# Fitting an antibody Fv to an ASCH domain

The surface this antibody covers is made of strands and the loops beside them. It offers an acidic stretch, a hydrophobic patch of methionine, isoleucine and phenylalanine, and several basic side chains. It belongs to an ASCH domain-containing protein from Katanobacteria.

Target sequence: MEVLIMAPEHKAGIQGINGKVGTKKVTIRNRHRPQFRVDDMIRIVSSDDSWGCATILTSVEFYTYATIPEKDFVDDGFISREDMISGMKKYYPQIEPTSEVTVLRWGRIFMSWAKR

Starting Fv: VH: QVQLLESGGKLVKPGGSLRLSCAASGFTIGEYGTIWIRQAPGKGLEWISYIGAGNGNAIYADSLMGRFTISRDNAKNSLYLQMNSLRTEDTAVYYCARVKILYTEDGDFVMLIDHWGQGTLVTVSS VL: DIVMTQSPLSLPVTPGEPASISCRSSQSVLYDDGYSYLEWYLQKPGQSPQLLIYLNSNRASGVPDRFSGSGSGTDFTLKISRVEAEDAGVYYCMQNLQMPLTFGGGTKVEIK

Computed backbone of the complex, before any changes:
């Protein structure tokens, strides 16, 4: 079962808040991840189990850190390629510009749960 | 030729369990989402559960409170609905159906329930 | 949950005449992409449902052009420009903006 784990603070950006739809619809994941496929239903859950939601993967693209299109890392909340690489090195200290990445995009959140 | 055929519906007493089957032909069941929808006698349609393509993540109507489990067997090209703690309110014709995903010009998705089985009747009565 | 309400409950129609079926949602099914996530299904007597319309106004494959959907947000209409005998059955609207997927109560179209 494929689950995308997110930091808890991304709840509002993904699910929306106060009647507004969420605008975060992309994540950049370290490594080539061919198990994710377009049309898959995925669960996005917080690392602390405080929230979760379900959606459909609308795009799965494979790049390196050097080749990710600007739109993808800007939409994921980074201000530059250098910002993205610096942020990702926090979790993956050995990455290089030639290291592989997977860019996942999803559609609207069609189910959510706020418990836990 | 895309077909889905439900089976396993029968008379069951309240509190009982029942497993429904849905055999797919003309397509590979793991390449599409599939869905269970029920129709109580003389009533409208009610969504039960959805299992996604590929990895087989599943979601359920909250009203079922964990009593039903959807599963898929790719080797048999079949979908199942395990129903537990059955109540008289669960009496219905149960349909399995295929979901086709289309995308809008803006890149969002639309779920089309494009092929339905003929249904199998579950009766829950003492 | 988004409640879908249909009217009329029953609609007797003479062949060749138009028919109009209303569907109202308890909250908007319009997404910020500009589309209303509203579908129409027909369940003919003794059959399982079949898809007619998706995204409010798009006809599914093989559906005759006498069927059309219109409306936005919370108010939707299915029109049949000239009803034929094979159009008899129960028509359901359904929203698929969000789970749970919810259906209207149905409108039975009867041929007189």
């Amino acid at each position: 079962m494929e689950v995308l784990i997110m930091a808890p603070e991304h709840k509002a950006g993904i699910q929306g808040i106060n009647g507004k739809v969420g605008t975060k619809k992309v994540t950049i994941r370290n490594r080539h991840r061919p198990q994710f496929r377009v049309d898959d239903m995925i669960r996005i859950v917080s690392s602390d189990d405080s929230w979760g939601c379900a959606t459909i993967l609308t795009s799965v693209e494979f790049y390196t850190y050097a080749t990710i299109p600007e739109k993808d890392f800007v939409d994921d909340g980074f201000i530059s390629r250098e910002d993205m690489i610096s942020g990702m090195k926090k979790y993956y200290p050995q990455i290089e510009p030639t290291s592989e990445v997977t860019v996942l995009r999803w559609g609207r959140i069609f189910m959510s749960w706020a418990k836990r | 030729q895309v077909q889905l055929l439900e089976s396993g519906g029968k008379l069951v007493k309240p509190g009982g369990s029942l497993r429904l089957s849905c055999a797919a032909s003309g397509f590979t069941i793991g390449e599409y989402g599939t869905i269970w929808i029920r129709q109580a006698p003389g009533k409208g349609l009610e969504w039960i559960s959805y299992i996604g393509a590929g990895n087989g993540n599943a979601i359920y109507a909250d009203s079922l409170m964990g009593r039903f489990t959807i599963s898929r067997d790719n080797a048999k090209n079949s979908l199942y609905l395990q129903m537990n703690s059955l109540r008289t309110e669960d009496t219905a014709v149960y349909y399995c159906a295929r979901v086709k995903i289309l995308y809008t010009e803006d890149g969002d998705f639309v779920m089309l329930i494009d092929h339905w089985g003929q249904g199998t009747l579950v009766t829950v009565s003492s | 949950d988004i409640v879908m309400t249909q009217s009329p409950l029953s609609l007797p129609v003479t062949p060749g005449e138009p028919a109009s079926i209303s569907c109202r949602s308890s909250q908007s099914v319009l997404y910020d992409d500009g589309y209303s996530y509203l579908e129409w299904y027909l369940q003919k007597p003794g059959q399982s449902p079949q898809l007619l319309i998706y995204l409010n106004s798009n006809r599914a494959s093989g559906v005759p052009d006498r069927f059309s959907g219109s409306g936005s947000g919370t108010d939707f209409t299915l029109k049949i420009s000239r009803v034929e005998a094979e159009d008899a059955g129960v028509y359901y609207c359904m929203q698929n903006l969000q789970m749970p997927l919810t259906f209207g109560g149905g409108t039975k179209v009867e041929i007189k």

Every structure and outcome here is computed rather than measured, with effects on binding inferred from models of the complex. Binder residues carry HC (heavy chain) or LC (light chain), and unprefixed residues belong to the target. Numbering runs sequentially along each chain.

At the start, CDR-H2 lies against M41, CDR-H3 reaches from D39 across I56 to R108 and F110, and the light chain meets V21, K25, R108, F110 and M111. Each mutant is built on, and compared with, the best design so far: the incumbent.

## 1. HC N57R + HC F109W

What happens when CDR-H2 gains an arginine and CDR-H3 a tryptophan?

Prediction: The modelled interaction gets much weaker, and the starting design stays.

HC N57 rests on M1 and hydrogen-bonds to the backbones of E2 and M41. Arginine gives this up and brings its positive charge near R43. The tryptophan keeps the phenylalanine's contacts with I56, G107, R108 and F110, although HC D108 and HC M111 lose some packing. Lost bonds and repulsion make the arginine the likelier cause, but this pair cannot prove it.

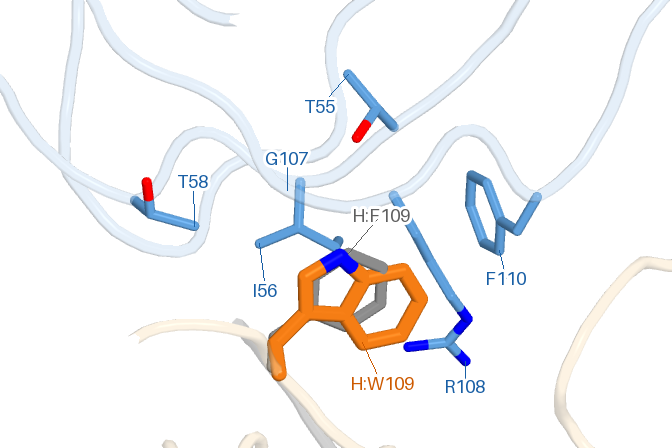
HC F109W beside I56, R108 and F110, with the old side chain gray, the new one orange and target residues blue. Here and below, any dashes link polar atoms that lie close in one sampled model; the discussion ignores those that don't recur across predictions.

## 2. HC N55Y + LC Q98M

How do less polar side chains fare in CDR-H2 and CDR-L3?

Prediction: The modelled interaction holds about steady, so neither change is kept.

HC N55 only grazes E2, D40 and M41, whereas tyrosine lies against E2 and Q35. Methionine at LC 98 leans on F110 just as glutamine does. Added contact with polar neighbours may be worth little.

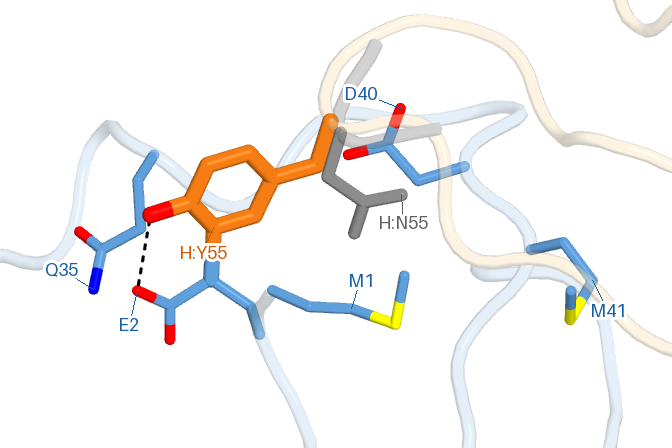
HC N55Y with E2, Q35, D40 and M41.

## 3. HC G54H

What does a histidine do in place of this CDR-H2 glycine?

Prediction: The modelled interaction gets stronger, and this mutant becomes the incumbent.

Glycine hardly reaches D40. Histidine packs against R37 and D40 and hydrogen-bonds to D40, while HC N55 also settles onto that aspartate. A ring that can donate a hydrogen bond plausibly suits this charged loop and strand junction.

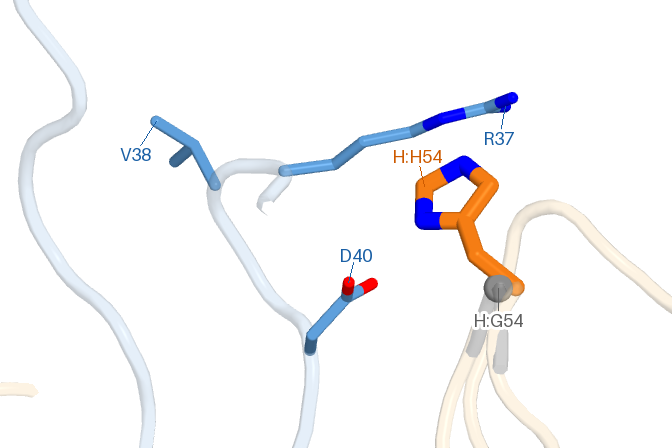
HC G54H with R37, V38 and D40.

## 4. HC G107Y

And if a CDR-H3 glycine becomes tyrosine?

Prediction: There is little difference in the modelled interaction, and the glycine stays.

Glycine only brushes T58. The tyrosine residue bonds to T58 through its backbone and packs against S59 and R105. However, HC H54 trades its D40 bond for one to the V38 backbone, and HC D108 stops packing on R108. Gains and losses may cancel.

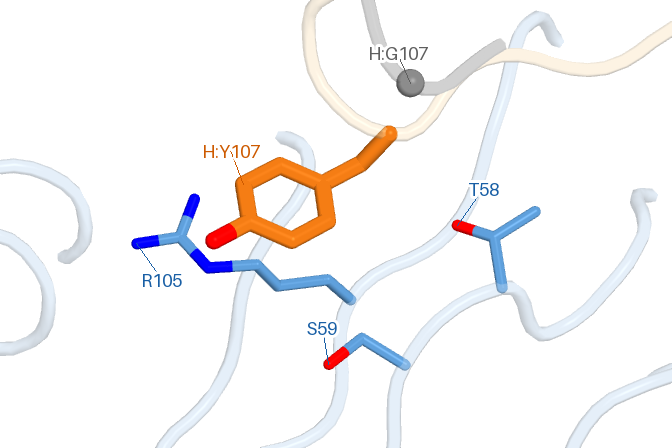
HC G107Y with T58, S59 and R105.

## 5. HC F109Y

Does a hydroxyl on this CDR-H3 ring matter?

Prediction: The modelled interaction is essentially unchanged, so the incumbent stands.

Tyrosine preserves the packing on I56, G107, R108 and F110, and adds a hydrogen bond to the R108 backbone. The shared ring probably does most of the work.

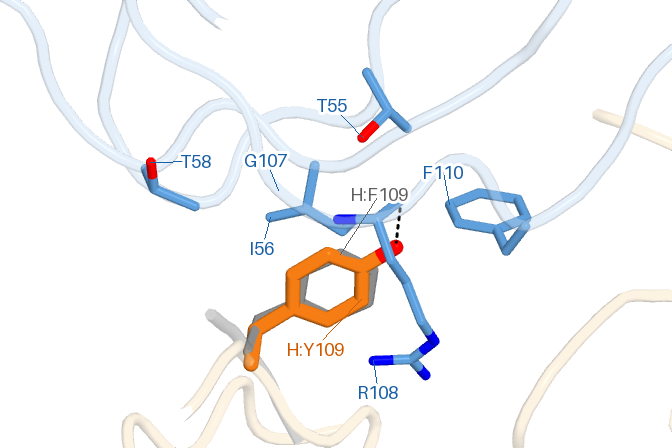
HC F109Y among I56, G107, R108 and F110.

## 6. HC F109G + LC Y31R

What follows when rings in CDR-H3 and CDR-L1 give way to glycine and arginine?

Prediction: The modelled interaction weakens sharply, and both changes are dropped.

No reliable binding pose emerges, so only the old contacts can guide us. Glycine removes the ring that covers I56 and F110. LC Y31 packs on V21 and R108 and bonds to K25, so arginine there would face like charges. Either change could be responsible.

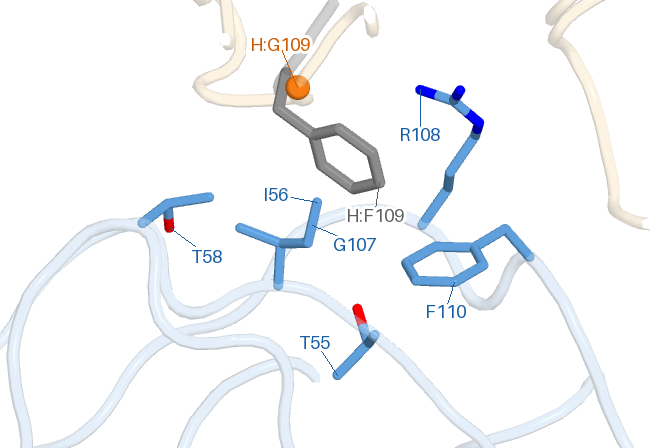
HC F109G with I56, G107, R108 and F110.

## 7. HC Y50F

What is the effect of removing this CDR-H2 hydroxyl?

Prediction: The modelled interaction is about as strong as before, and tyrosine is retained.

Either ring sits on M41, which suggests that the methionine needs only a nonpolar face. Elsewhere, HC H54 gains a bond to R37 and HC Y103 packs on D39, without evident benefit.

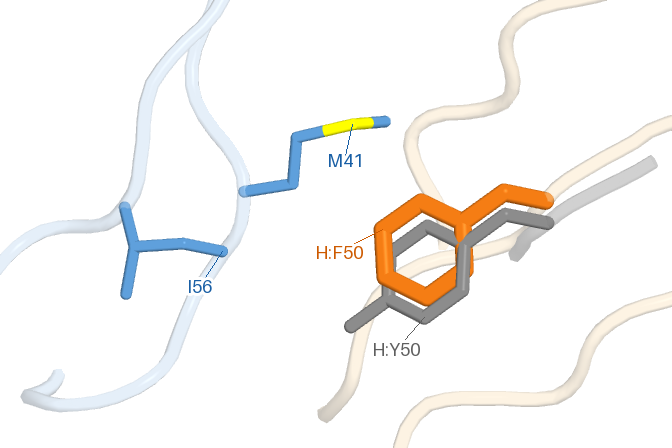
HC Y50F with M41 and I56.

## 8. HC I101K + HC Y103T

How does CDR-H3 fare with lysine and threonine at these positions?

Prediction: A much weaker modelled interaction results, leaving the incumbent in place.

Lysine forms a salt bridge with D39 but loses the isoleucine's contact with I56. Threonine makes no lasting contact, where tyrosine bonds to D39 and packs on T58. The bond from HC H54 to D40 also goes. The new charge pair apparently cannot repay these losses, though the changes are not separated.

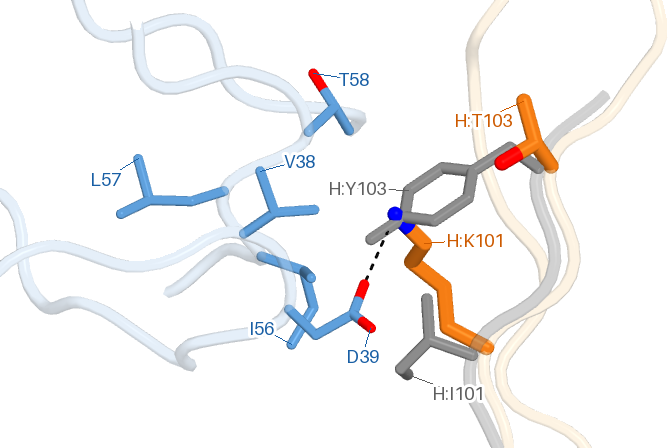
HC I101K + HC Y103T with D39, I56 and T58.

## 9. HC G52I + HC G107A

What if glycines in CDR-H2 and CDR-H3 take aliphatic side chains?

Prediction: The modelled interaction becomes far weaker, and both glycines remain.

HC G52 scarcely meets M41, while isoleucine presses on D40 and M41. Alanine at HC 107 has no persistent contact. The contacts alone do not explain the drop, although a branched, nonpolar group beside D40 may fit poorly.

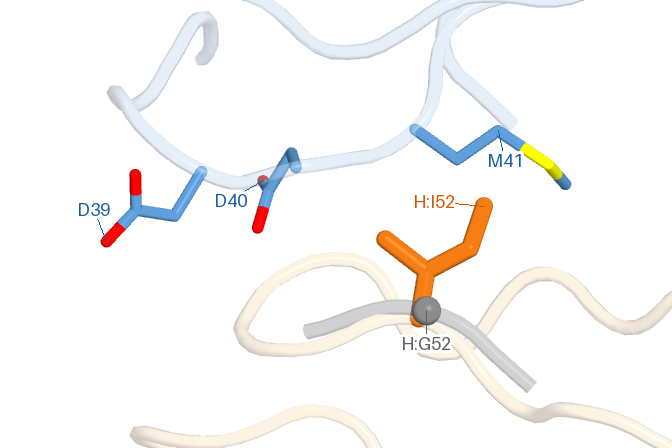
HC G52I with D39, D40 and M41.

## 10. HC G52Y

What about tyrosine at that CDR-H2 position, on its own?

Prediction: Here the modelled interaction is greatly weakened, and the change is discarded.

The model finds no dependable pose. With the glycine already grazing M41, there is probably too little room for a large ring.

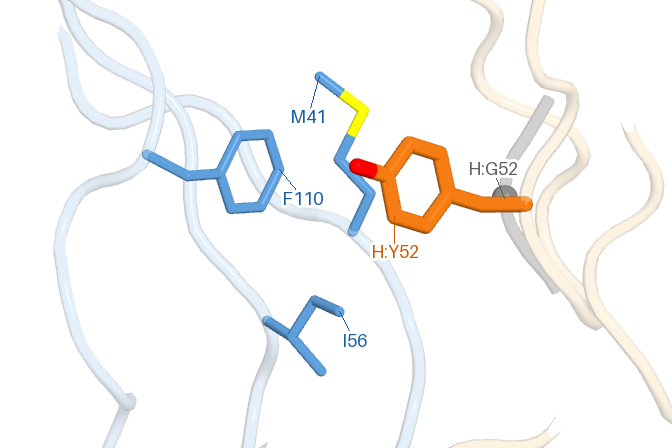
HC G52Y with M41, I56 and F110.

## 11. LC D32Y + LC Y37L

What happens when CDR-L1 gains one tyrosine and loses another?

Prediction: The modelled interaction stays roughly level, and neither change carries forward.

The new tyrosine keeps the aspartate's contact with V21 and adds a bond to the G22 backbone. Leucine takes over the packing on R108. Meanwhile HC H54 loses its D40 bond and HC D108 its K25 salt bridge, perhaps offsetting any gain.

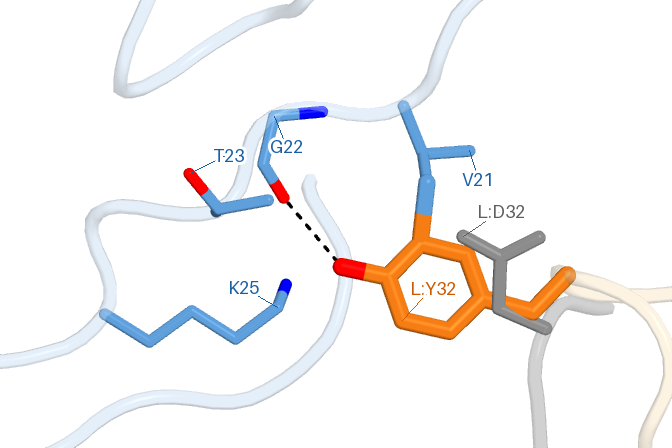
LC D32Y with V21, G22 and K25.

## 12. LC D33Y + LC M99F

How do aromatic residues fare at these CDR-L1 and CDR-L3 positions?

Prediction: The modelled interaction strengthens, and the new incumbent carries both changes alongside HC G54H.

Neither residue at LC 33 touches the target consistently. Phenylalanine at LC 99 keeps the methionine's backbone bond with F110 and its packing on F110 and M111. HC Y103 gains contact with V38 and HC M111 with I56, while HC D108 loses its K25 salt bridge. A rigid ring may fit the hydrophobic patch better, but neither change can be credited alone.

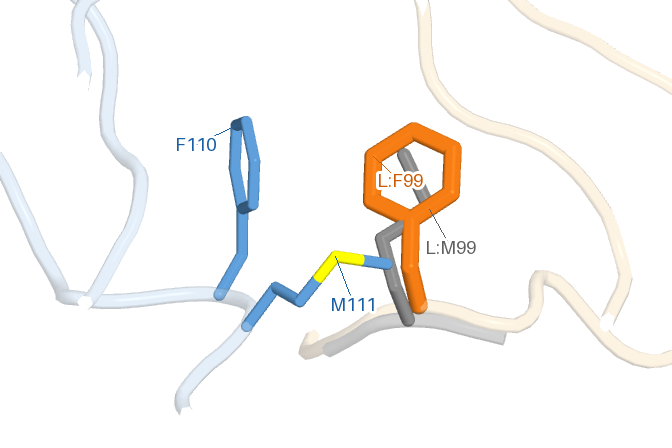
LC M99F with F110 and M111.

## 13. HC G52D + HC F109W

What comes of pairing aspartate in CDR-H2 with tryptophan in CDR-H3?

Prediction: No clear shift appears in the modelled interaction, and the incumbent stays.

Aspartate packs on D40 and M41 and bonds to the M41 backbone, despite the like charge of D40. HC N55 and HC N57 lose their own bonds to that backbone. Tryptophan keeps the old ring's contacts, reaches T58 and adds a bond to the R108 backbone. HC 52 thus seems able to hold a small polar side chain, at least in this pairing.

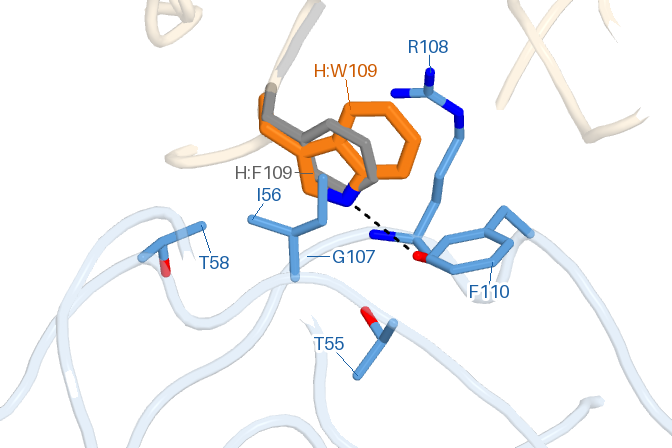
HC F109W with I56, T58, R108 and F110.

## 14. HC Y103H + LC N96P

What do histidine in CDR-H3 and proline in CDR-L3 bring?

Prediction: The modelled interaction hardly moves, so neither is adopted.

Histidine still bonds to D39 and packs on T58, though it loses tyrosine's contacts with V38 and the D39 backbone. LC 96 bonds to R108 through its backbone, which proline preserves. Keeping these contacts appears to be enough.

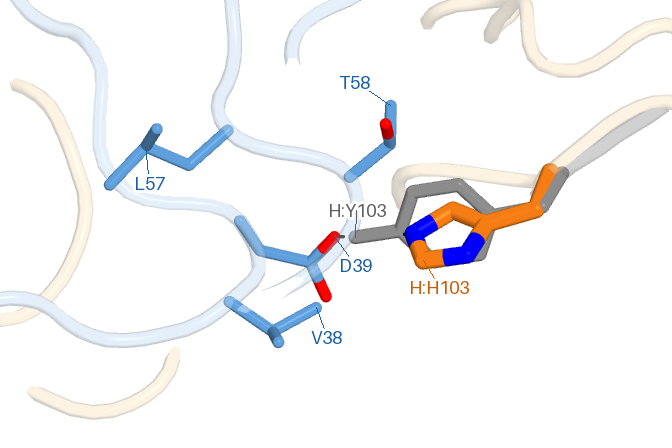
HC Y103H with V38, D39 and T58.

## 15. HC N57R

What does this CDR-H2 arginine do alone?

Prediction: The modelled interaction gets weaker, and asparagine stays.

Arginine bonds to the E2 backbone and packs on M41 and R43, but gives up the M1 contact and the M41 backbone bond. As in mutant 1, it sits near the positive charge of R43, which supports repulsion as part of the cost.

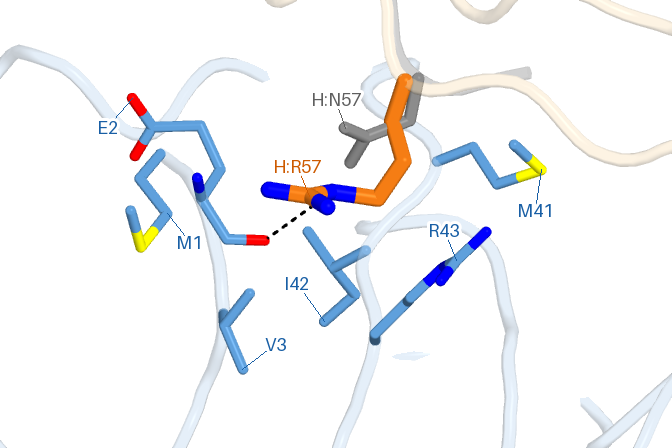
HC N57R with M1, E2, M41 and R43.

## What this target wants

The best design is mutant 12, carrying HC G54H + LC D33Y + LC M99F. Its predicted interaction is far stronger than the starting design's, and its interface is modelled with confidence.

Final Fv: VH: QVQLLESGGKLVKPGGSLRLSCAASGFTIGEYGTIWIRQAPGKGLEWISYIGAHNGNAIYADSLMGRFTISRDNAKNSLYLQMNSLRTEDTAVYYCARVKILYTEDGDFVMLIDHWGQGTLVTVSS VL: DIVMTQSPLSLPVTPGEPASISCRSSQSVLYDYGYSYLEWYLQKPGQSPQLLIYLNSNRASGVPDRFSGSGSGTDFTLKISRVEAEDAGVYYCMQNLQFPLTFGGGTKVEIK

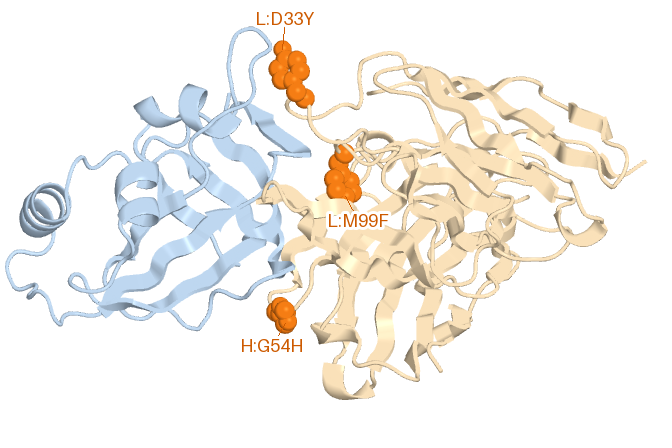
The final complex, with the target pale blue, the binder pale orange and side chains that differ from the start as orange spheres.

At the acidic stretch, the predictions favor rings that can hydrogen-bond: histidine at HC 54 for D40, and tyrosine or histidine at HC 103 for D39. Over the hydrophobic patch, they favor aromatic residues at HC 109 for I56 and F110 and at HC 50 for M41, with isoleucine retained at HC 101. Phenylalanine at LC 99, against F110 and M111, is supported only together with LC Y33. R108 stays held by HC D108, LC Y31 and backbone bonds from CDR-H3 and CDR-L3.

The predictions disfavor arginine at HC 57 beside R43 and bulk at HC 52. They also disfavor the paired changes that strip the rings from HC 109 and LC 31, or that trade packing at HC 101 and HC 103 for a salt bridge.